The target is a RusA family crossover junction endodeoxyribonuclease from Kurthia, or possibly one domain of it: MNEITFTIDGPVQAQQRPRFSRQNGHVRTYDAKESRTYKAHVTRTASRYAPEQLIDSAIELHVVIYRPLTSDIKRSKIQTTKALSGERKPIKKPDIENLVKGIMDGCTGVLWVDDSLVTKLVAEKVFGEEERAEITIKY

The starting design is an 85-residue minibinder: MSEAEKIVKRLAEKYGIEVKVLSDVKRVLRLRVSREAFEELKRLAKEKGIEFEEDRGIMPDRPGRYPILFFTLDDGRIIITYAKE

Modelled complex:
């Protein structure tokens, strides 16, 4: 059993839906610019911890995503305490599955061969003082 | 072929330096090279104005720390080069 644990610093960017455009009668798809930038950031961060051979076995993936305190929370000590303790949860967009997808896309090709290898996923979206994602990979 | 790909290929050819492909999966090319080749690649990238990121990493299945260069290509492909030792 092997384990890799690391933190992706900074705001977690949700995986945006592919955009469609027509050029010369053809339909093309492409990622939004913001998603490509975050994906590269995930890839660079993950590469610090990458095994020489990409993981090609079953993966258990844990992701904790820290969302920023909102202005209404920060103006209240009571609400800040509730948010940081986990009593108050970040229930607005982006959806957790899109945040996780963006992280997984950035790890594919640098930590593991394909995200289909993830057979157990445990994800949390919580408030935190520092926007980040904490990643644990058991394989 | 991107400019980053061209200089990587030229270095491998010019110096006879072994370039090991670690993986080429899902538009991410991972290479391992000698420290000499790594420093030359970085020097050439700077000379030709090719953007790159630099870092250091620890491979969990091998001892040591490894310098890393990242080239992010316009089409979204990424070339990651690890220096041996």
């Amino acid at each position: 059993m092997n384990e890799i644990t690391f933190t992706i610093d900074g705001p977690v960017q949700a995986q945006q839906r592919p955009r469609f455009s027509r050029q010369n009668g053809h339909v093309r798809t492409y990622d939004a610019k913001e998603s490509r930038t975050y994906k590269a950031h995930v890839t660079r961060t993950a590469s610090r911890y990458a095994p020489e051979q990409l993981i090609d076995s079953a993966i258990e993936l844990h992701v904790v995503i820290y969302r920023p305190l909102t202005s209404d929370i920060k103006r209240s000590k009571i609400q800040t305490t509730k948010a940081l303790s986990g009593e108050r949860k970040p229930i607005k967009k982006p959806d957790i599955e899109n945040l996780v997808k963006g992280i997984m896309d950035g790890c594919t090709g640098v930590l593991w061969v394909d995200d289909s290898l993830v057979t157990k996923l445990v994800a949390e979206k919580v408030f935190g003082e520092e926007e980040r994602a904490e990643i644990t990979i058991k394989y | 072929m991107s400019e980053a790909e061209k200089i990587v290929k030229r270095l491998a050819e010019k110096y006879g330096i072994e370039v090991k492909v670690l993986s080429d999966v899902k538009r991410v090319l991972r290479l391992r090279v000698s420290r000499e080749a790594f420093e030359e690649l970085k020097r050439l990238a700077k000379e030709k104005g090719i953007e790159f990121e630099e870092d250091r990493g620890i491979m969990p299945d091998r001892p040591g720390r490894y310098p890393i260069l990242f080239f992010t290509l316009d089409d979204g492909r990424i070339i990651i080069t690890y220096a041996k030792e």

All structures and binding outcomes here are computed predictions, and none comes from an assay.

The site has two main parts. A target helix presents Ala40, Thr43, Arg44, Ser47 and Arg48 to the binder's third, fourth and fifth strands. Beside it, target loops carrying Ala50 to Leu54 and Thr108 to Asp114 meet the binder's first two strands and its loops. Every swap is made in the binder, on the best design so far, which we call the parent sequence.

The likely effect of Glu53Asp with Phe70His is that binding gets stronger. In the starting binder, Glu53 rests against the target's Arg44, and the shorter aspartate keeps that contact while adding a salt bridge. Phe70 of the binder lies against target Arg44 and Ser47. Histidine still offers the arginine a flat ring, but its nitrogens also allow a hydrogen bond to the serine, and the binder's Tyr82 now settles against that serine too. Either swap could account for the gain, and both enter the parent sequence.

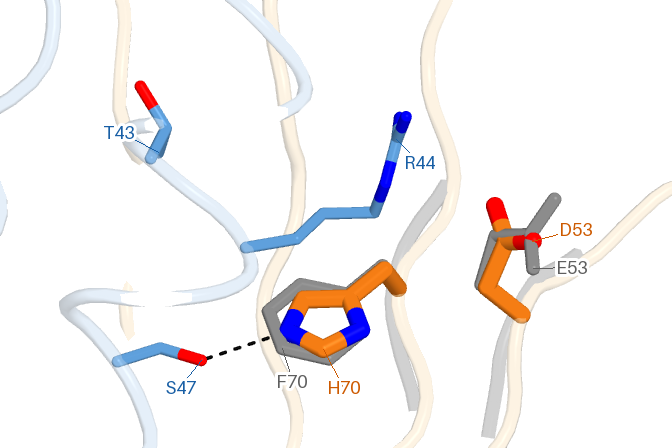
Phe70His and Glu53Asp, with old side chains in gray, new ones in orange, and target Thr43, Arg44 and Ser47 in blue. Here and below, any dashes link polar atoms that lie close in one sampled model; the description keeps to bonds found in a majority of the models.

With Asp53Tyr and Asp55Glu, predicted binding comes out far weaker than for the parent sequence. The two binder aspartates form salt bridges with target Arg44 and Arg48, respectively. Tyrosine removes one charge and glutamate moves the other outward, which may spoil the pairing. The design has no reliable bound arrangement, so its contacts cannot be read, and it is dropped.

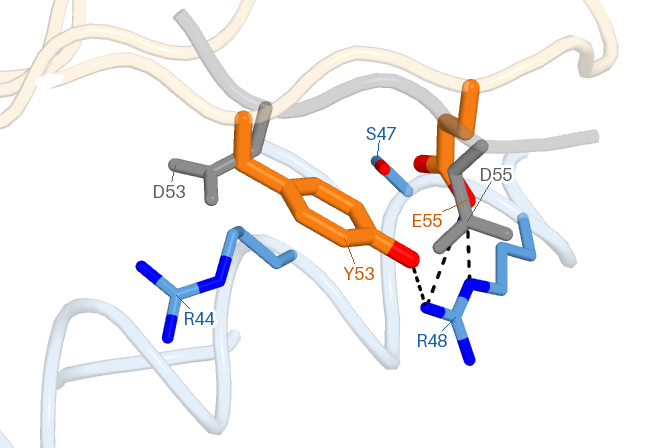
Asp55Glu and Asp53Tyr beside target Arg44, Ser47 and Arg48.

Arg30Met with His70Asp, compared with the parent sequence, is predicted to reduce affinity sharply. The binder's Arg30 hydrogen-bonds to the backbone of target Pro51 and Glu52 while lying against Leu54 and Val110. Methionine could supply the nonpolar contact but not those hydrogen bonds, and aspartate takes away the ring next to target Arg44. No trustworthy complex emerges, and either loss could be responsible.

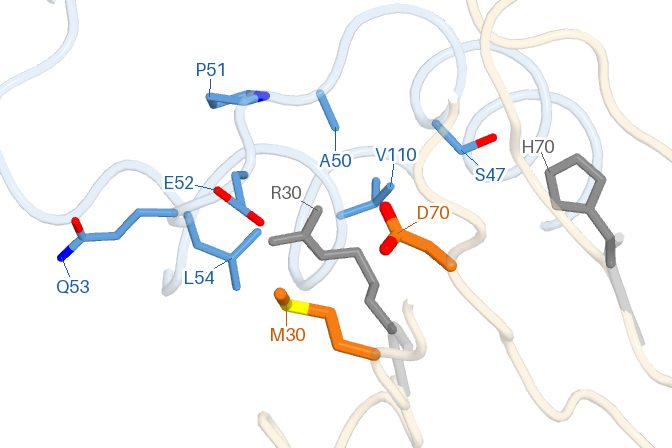
Arg30Met and His70Asp, laid onto the earlier pose, near target Ser47, Pro51, Glu52, Leu54 and Val110.

Next come Arg30Lys and Asp55Glu: computed binding deteriorates greatly versus the parent sequence. Both swaps preserve charge, yet the binder can no longer be placed with confidence. Lysine lacks the branched guanidinium group that lets arginine engage the target backbone at both Pro51 and Glu52, and glutamate changes the reach toward target Arg48. The inference is that geometry matters as well as charge at one or both positions.

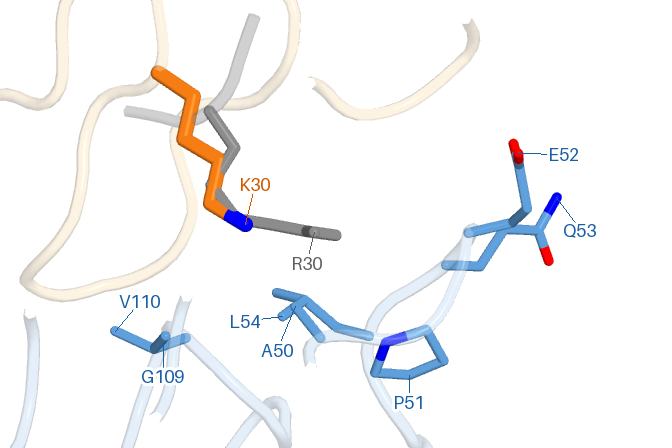
Arg30Lys among target Pro51, Glu52, Leu54 and Val110.

When modelled with the target, the design carrying Arg30Lys and Ile78Leu binds much less favorably than the parent sequence. The binder's Ile78 sits against target Ala40 and Thr43, and leucine, though equal in size, branches differently. The new docking is too uncertain to interpret. Lysine at binder position 30 has now appeared in two poor designs, which casts suspicion on it without isolating it.

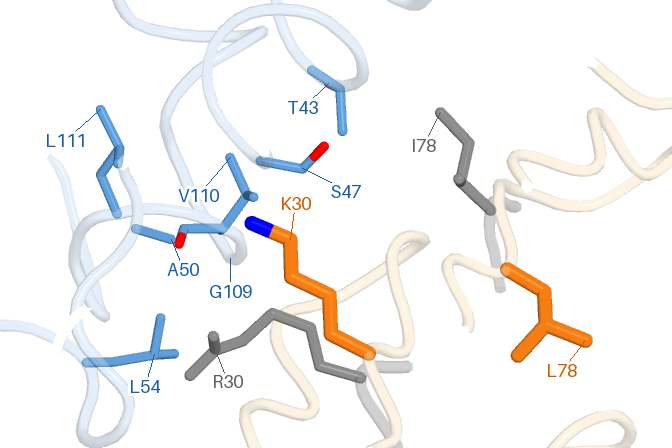
Arg30Lys and Ile78Leu, superimposed on the earlier pose, with target Thr43, Ser47, Leu54 and Val110.

The likely effect of Arg30Gln with Arg32Lys is that binding gets much weaker. In the parent sequence both arginines hold target Glu52, the first by its backbone and the second by a salt bridge. Glutamine can donate hydrogen bonds but is shorter and neutral, while lysine keeps the charge with less reach. The hold on this target loop plausibly loosens, although there is no dependable structure to confirm it.

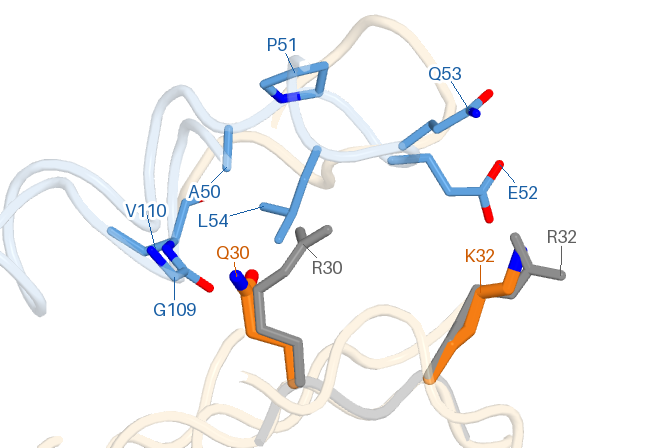
Arg30Gln and Arg32Lys, laid onto the earlier pose, beside target Pro51, Glu52 and Leu54.

With Asp55Ser and Tyr82Arg, modelled binding comes out weaker than for the parent sequence. Serine still touches target Arg48 but cannot form the salt bridge. The new arginine hydrogen-bonds to the backbone of target Ala50, giving up the tyrosine's packing and backbone hydrogen bond at Ser47. Elsewhere, binder Val28 gains contact with target Val110 as binder Arg30 loses it, and binder Ile78 leaves target Ala40. The target's Arg48 gains a hydrogen bond from the backbone of binder Arg56, but also has the positive binder Arg65 close by. Trading attraction for repulsion there may explain the decline.

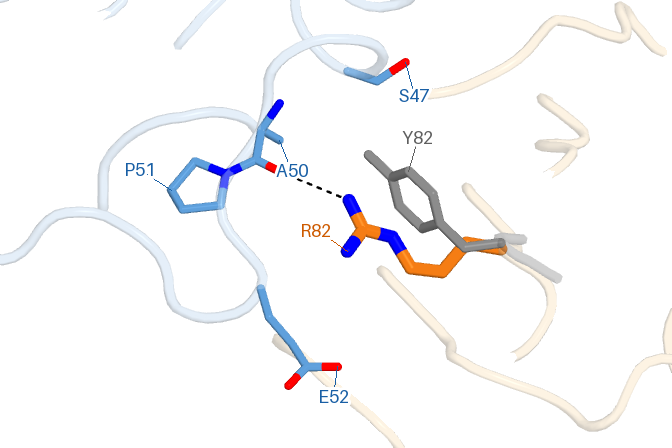
Tyr82Arg near target Ser47, Ala50, Pro51 and Glu52.

Ile68Leu with His70Thr is predicted to reduce affinity far below that of the parent sequence. The binder's Ile68 lies against target Arg48, and leucine reshapes that supporting surface. Threonine can hydrogen-bond, but may be too short to replace histidine between target Arg44 and Ser47. With the binder's placement unresolved, these remain inferences.

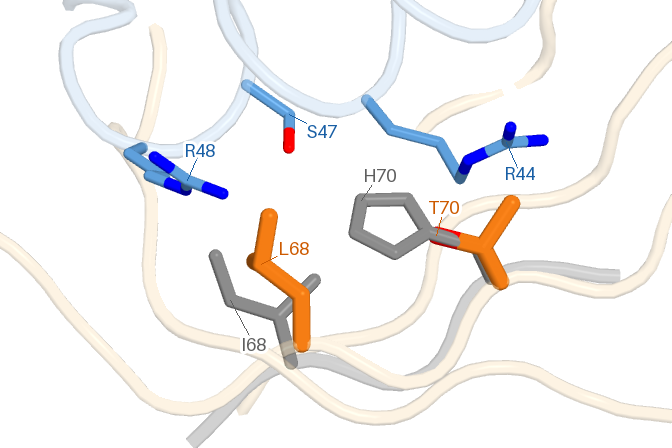
His70Thr and Ile68Leu, overlaid on the earlier pose, with target Arg44, Ser47 and Arg48.

Consider Ile68Trp and Ile78Thr: expected binding deteriorates steeply versus the parent sequence. Tryptophan may crowd target Arg48, while threonine offers less nonpolar surface than isoleucine to target Ala40 and Thr43. Both swaps alter the fit along the same helix, and no convincing binding mode is found.

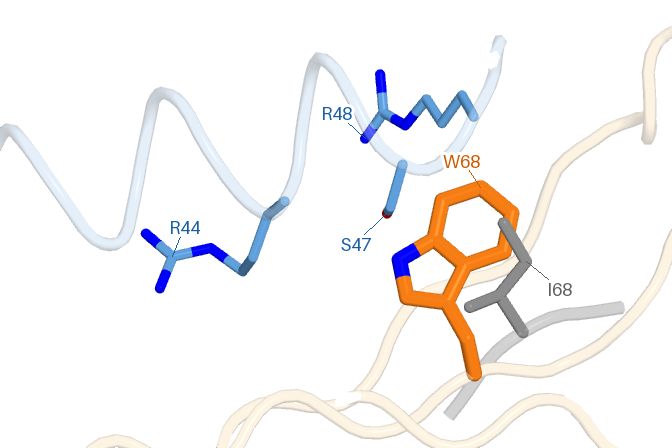
Ile68Trp beside target Arg44, Ser47 and Arg48.

In the computed complex, the design with Lys20Thr and Gly57Pro binds less favorably than the parent sequence. The binder's Lys20 only grazes target Glu52, and threonine makes no lasting contact. Proline, like the glycine it replaces, just brushes target Arg48. Binder Ile58 and Met59 actually gain packing against target Arg48 and Tyr49, respectively, so the contacts do not readily explain the loss. Proline's restricted backbone may be a cost.

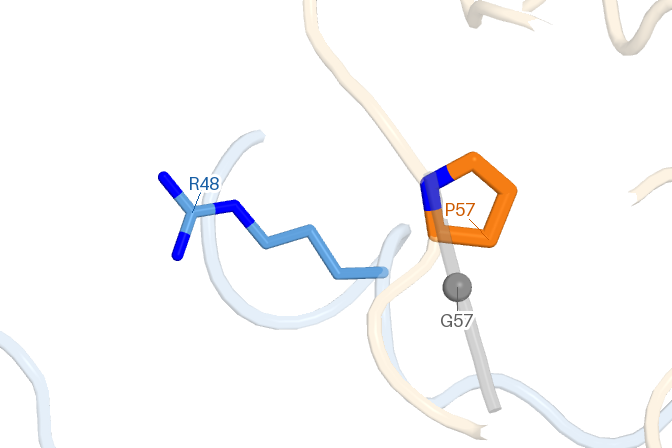
Gly57Pro next to target Arg48.

The likely effect of Glu36Lys with Leu44Glu is that binding gets far weaker. Both positions are in the binder's second helix and neither has a stable contact with the target, so the interface does not explain why a credible complex is lost. Replacing a leucine with a charged residue could disturb the binder's own fold.

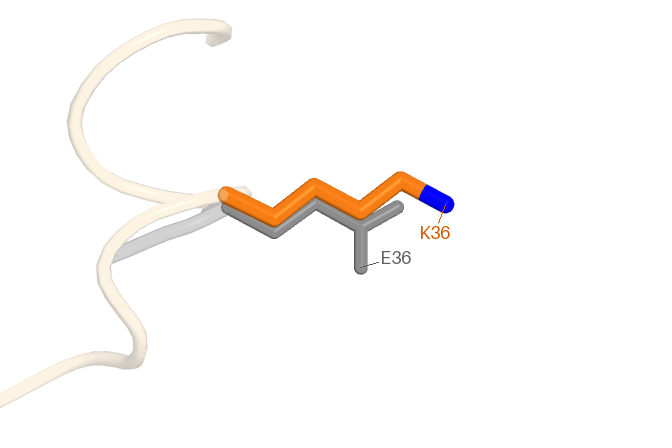
Glu36Lys, laid onto the earlier pose, with no target residue close enough to draw.

With Ser23Phe and His70Gln, predicted binding comes out much weaker than for the parent sequence. The binder's small Ser23 sits against target Leu54, where phenylalanine may not have room. Glutamine retains hydrogen-bonding groups that might serve target Ser47, but has no ring to lay against Arg44. How this design would dock is unclear.

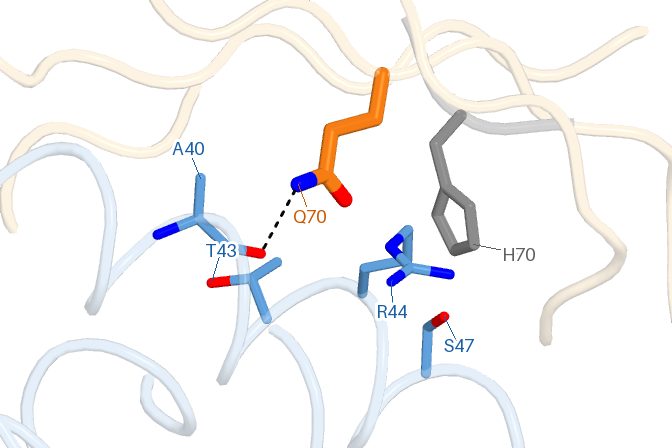
His70Gln facing target Ala40, Thr43, Arg44 and Ser47.

His70Ser with Tyr82Leu, compared with the parent sequence, is predicted to reduce affinity greatly. Both original side chains hydrogen-bond to target Ser47, the tyrosine to its backbone. Leucine's side chain cannot do so, and serine is much shorter than histidine. The design yields no reliable complex, perhaps because it loses two rings and their polar contacts at once.

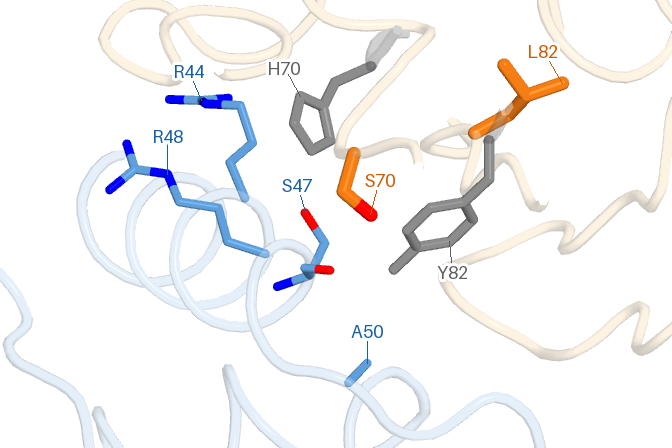
His70Ser and Tyr82Leu, superimposed on the earlier pose, near target Arg44, Ser47, Arg48 and Ala50.

Now take Leu22Val and Pro60Leu: computed binding deteriorates severely versus the parent sequence. The binder's Leu22 leans on target Glu52, which valine may not reach. Its Pro60 only skims target Ile4, Tyr49, Ala50 and Pro51, but proline could also hold the binder loop in shape. The new arrangement is too uncertain to test either idea.

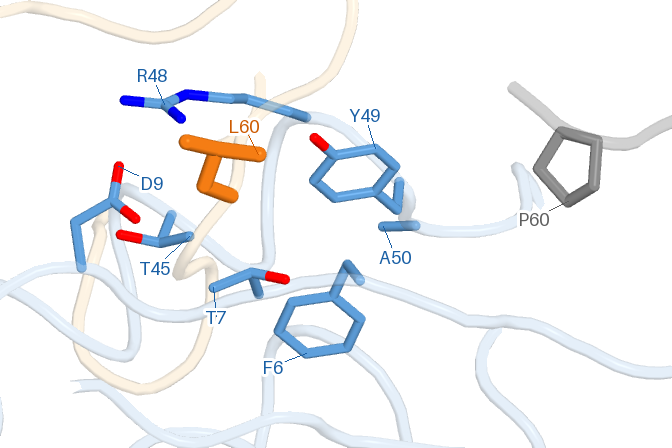
Pro60Leu, laid onto the earlier pose, near target Phe6, Arg48, Tyr49 and Ala50.

Modelled against the target, the Leu22Lys and Tyr82Gly design binds far less favorably than the parent sequence. Lysine might seem a natural replacement for a leucine touching target Glu52, but no well-defined complex appears to support a salt bridge. Glycine removes the entire side chain that meets target Ser47 and tends to destabilize strands, which could mask any benefit.

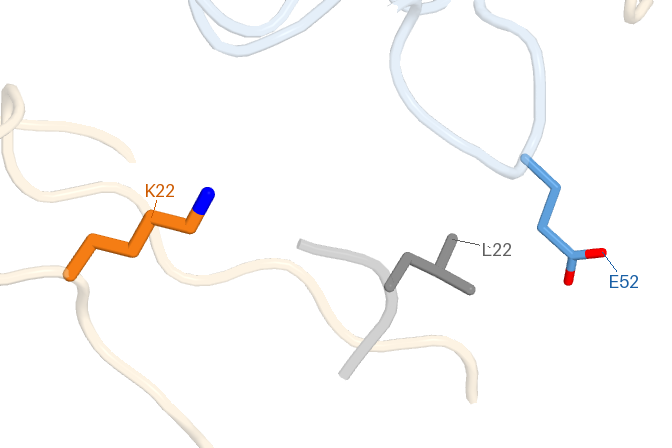
Leu22Lys, overlaid on the earlier pose, beside target Glu52.

The likely effect of Arg30Pro with Thr72Ser is that binding gets much weaker. Proline cannot reproduce arginine's hydrogen bonds to target Pro51 and Glu52, and it lacks the backbone NH used in strand pairing. Serine keeps a hydroxyl like the one binder Thr72 offers to target Arg44. Proline is therefore the likelier culprit, though the binder's position is unresolved and the swaps are not separated.

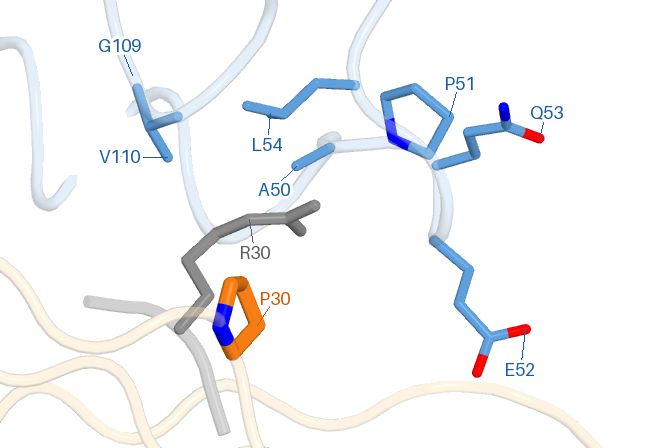
Arg30Pro, laid onto the earlier pose, among target Pro51, Glu52, Leu54 and Val110.

With Ala4Leu and His70Phe, predicted binding comes out stronger than for the parent sequence. The restored phenylalanine gives up the hydrogen bond to target Ser47 but covers Thr43 as well as Arg44. Binder Asp55 gains a salbridge partner in target Arg44, and binder Asp61 now touches target Pro51 and hydrogen-bonds to the backbone of Glu52, while binder Tyr82 loses its packing against target Ser47. Position 4, in the binder's first helix, has no lasting target contact before or after, so any contribution is presumably indirect. Both swaps are carried forward. Notice that histidine belonged to an earlier improvement and still proves dispensable.

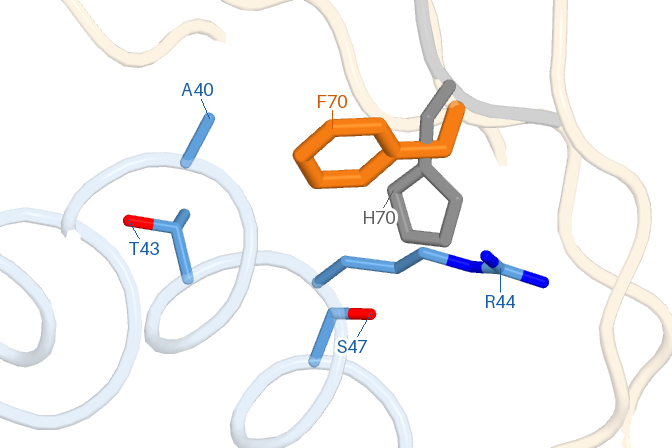
His70Phe facing target Ala40, Thr43, Arg44 and Ser47.

Val25Ile with Glu54Arg, compared with this new parent sequence, is predicted to reduce affinity sharply. The binder's Val25 nestles among target Leu54, Gly109 and Val113, where even one more carbon may be too much. Its Glu54 lightly touches target Arg44, and reversing the charge could introduce repulsion. No dependable complex is available to distinguish the two explanations.

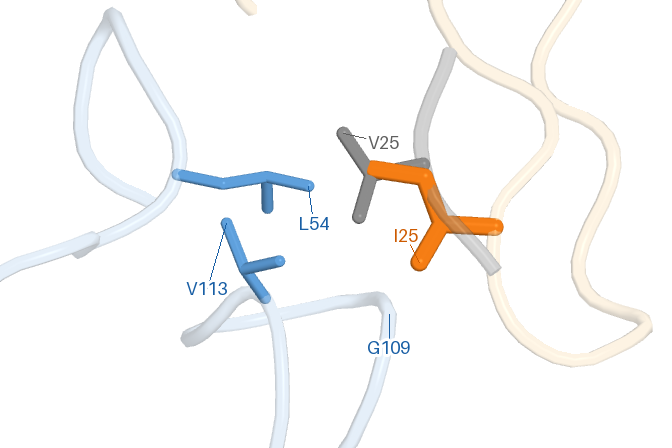
Val25Ile among target Leu54, Gly109 and Val113.

Next come Pro67Leu and Lys84Glu: computed binding improves over the parent sequence. These positions, in the binder's fourth and fifth strands, make no persistent target contact before or after, so contacts do not explain the gain. Removing proline may regularize the sheet, and a more negative binder may suit the target's arginines. Both swaps are kept.

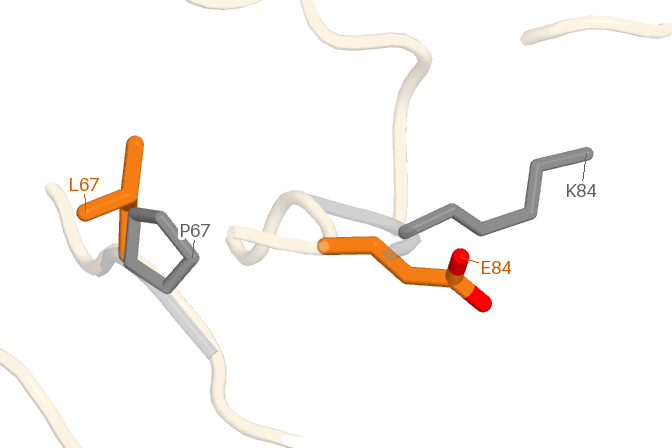
Pro67Leu and Lys84Glu, with no target residue close enough to draw.

This design is the best overall: MSELEKIVKRLAEKYGIEVKVLSDVKRVLRLRVSREAFEELKRLAKEKGIEFDEDRGIMPDRPGRYLILFFTLDDGRIIITYAEE

It differs from the start by Ala4Leu, Glu53Asp, Pro67Leu and Lys84Glu. Its predicted binding is far better than the starting design's, and its interface is modelled with confidence.

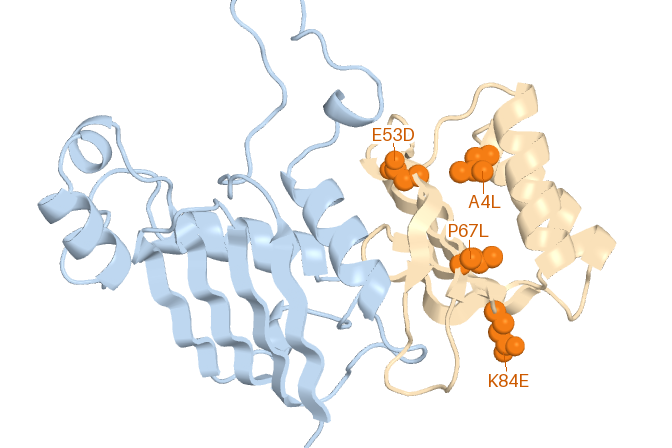
The whole final complex, with the target in pale blue, the binder in pale orange and side chains that differ from the start as orange spheres.

Along the target helix, the predictions favor short acidic side chains beside a ring and nonpolar packing. Binder Asp55 pairs with target Arg44 and Arg48, while binder Asp53 rests against target Arg44, without its earlier salt bridge. Binder position 70 does best in designs with phenylalanine or histidine. Binder Ile78 covers target Ala40 and Thr43, binder Ile80 and Tyr82 meet target Ser47 by packing and by a hydrogen bond to its backbone, and binder Ile58 bonds backbone to backbone with target Arg48.

At the target loops, the predictions favor arginine at binder position 30, where it combines hydrogen bonds to the target backbone with nonpolar contact. Binder Arg32 and Arg62 pair with target Glu52, and binder Lys26 with target Asp114. The binder's compact Ser23, Val25 and Val28 fit the patch around target Leu54 and Gly109, while its Leu22 and its loop from Met59 to Asp61 gather around target Pro51 and Glu52.

The predictions argue against replacing binder Arg30, even with lysine, against losing the ring at position 70 or the tyrosine at 82, and against removing negative charge opposite the target's arginines. Positions away from the interface also deserve care, since swaps there accompany both gains and losses. Because every design changes two residues at once, each single-position preference remains an inference.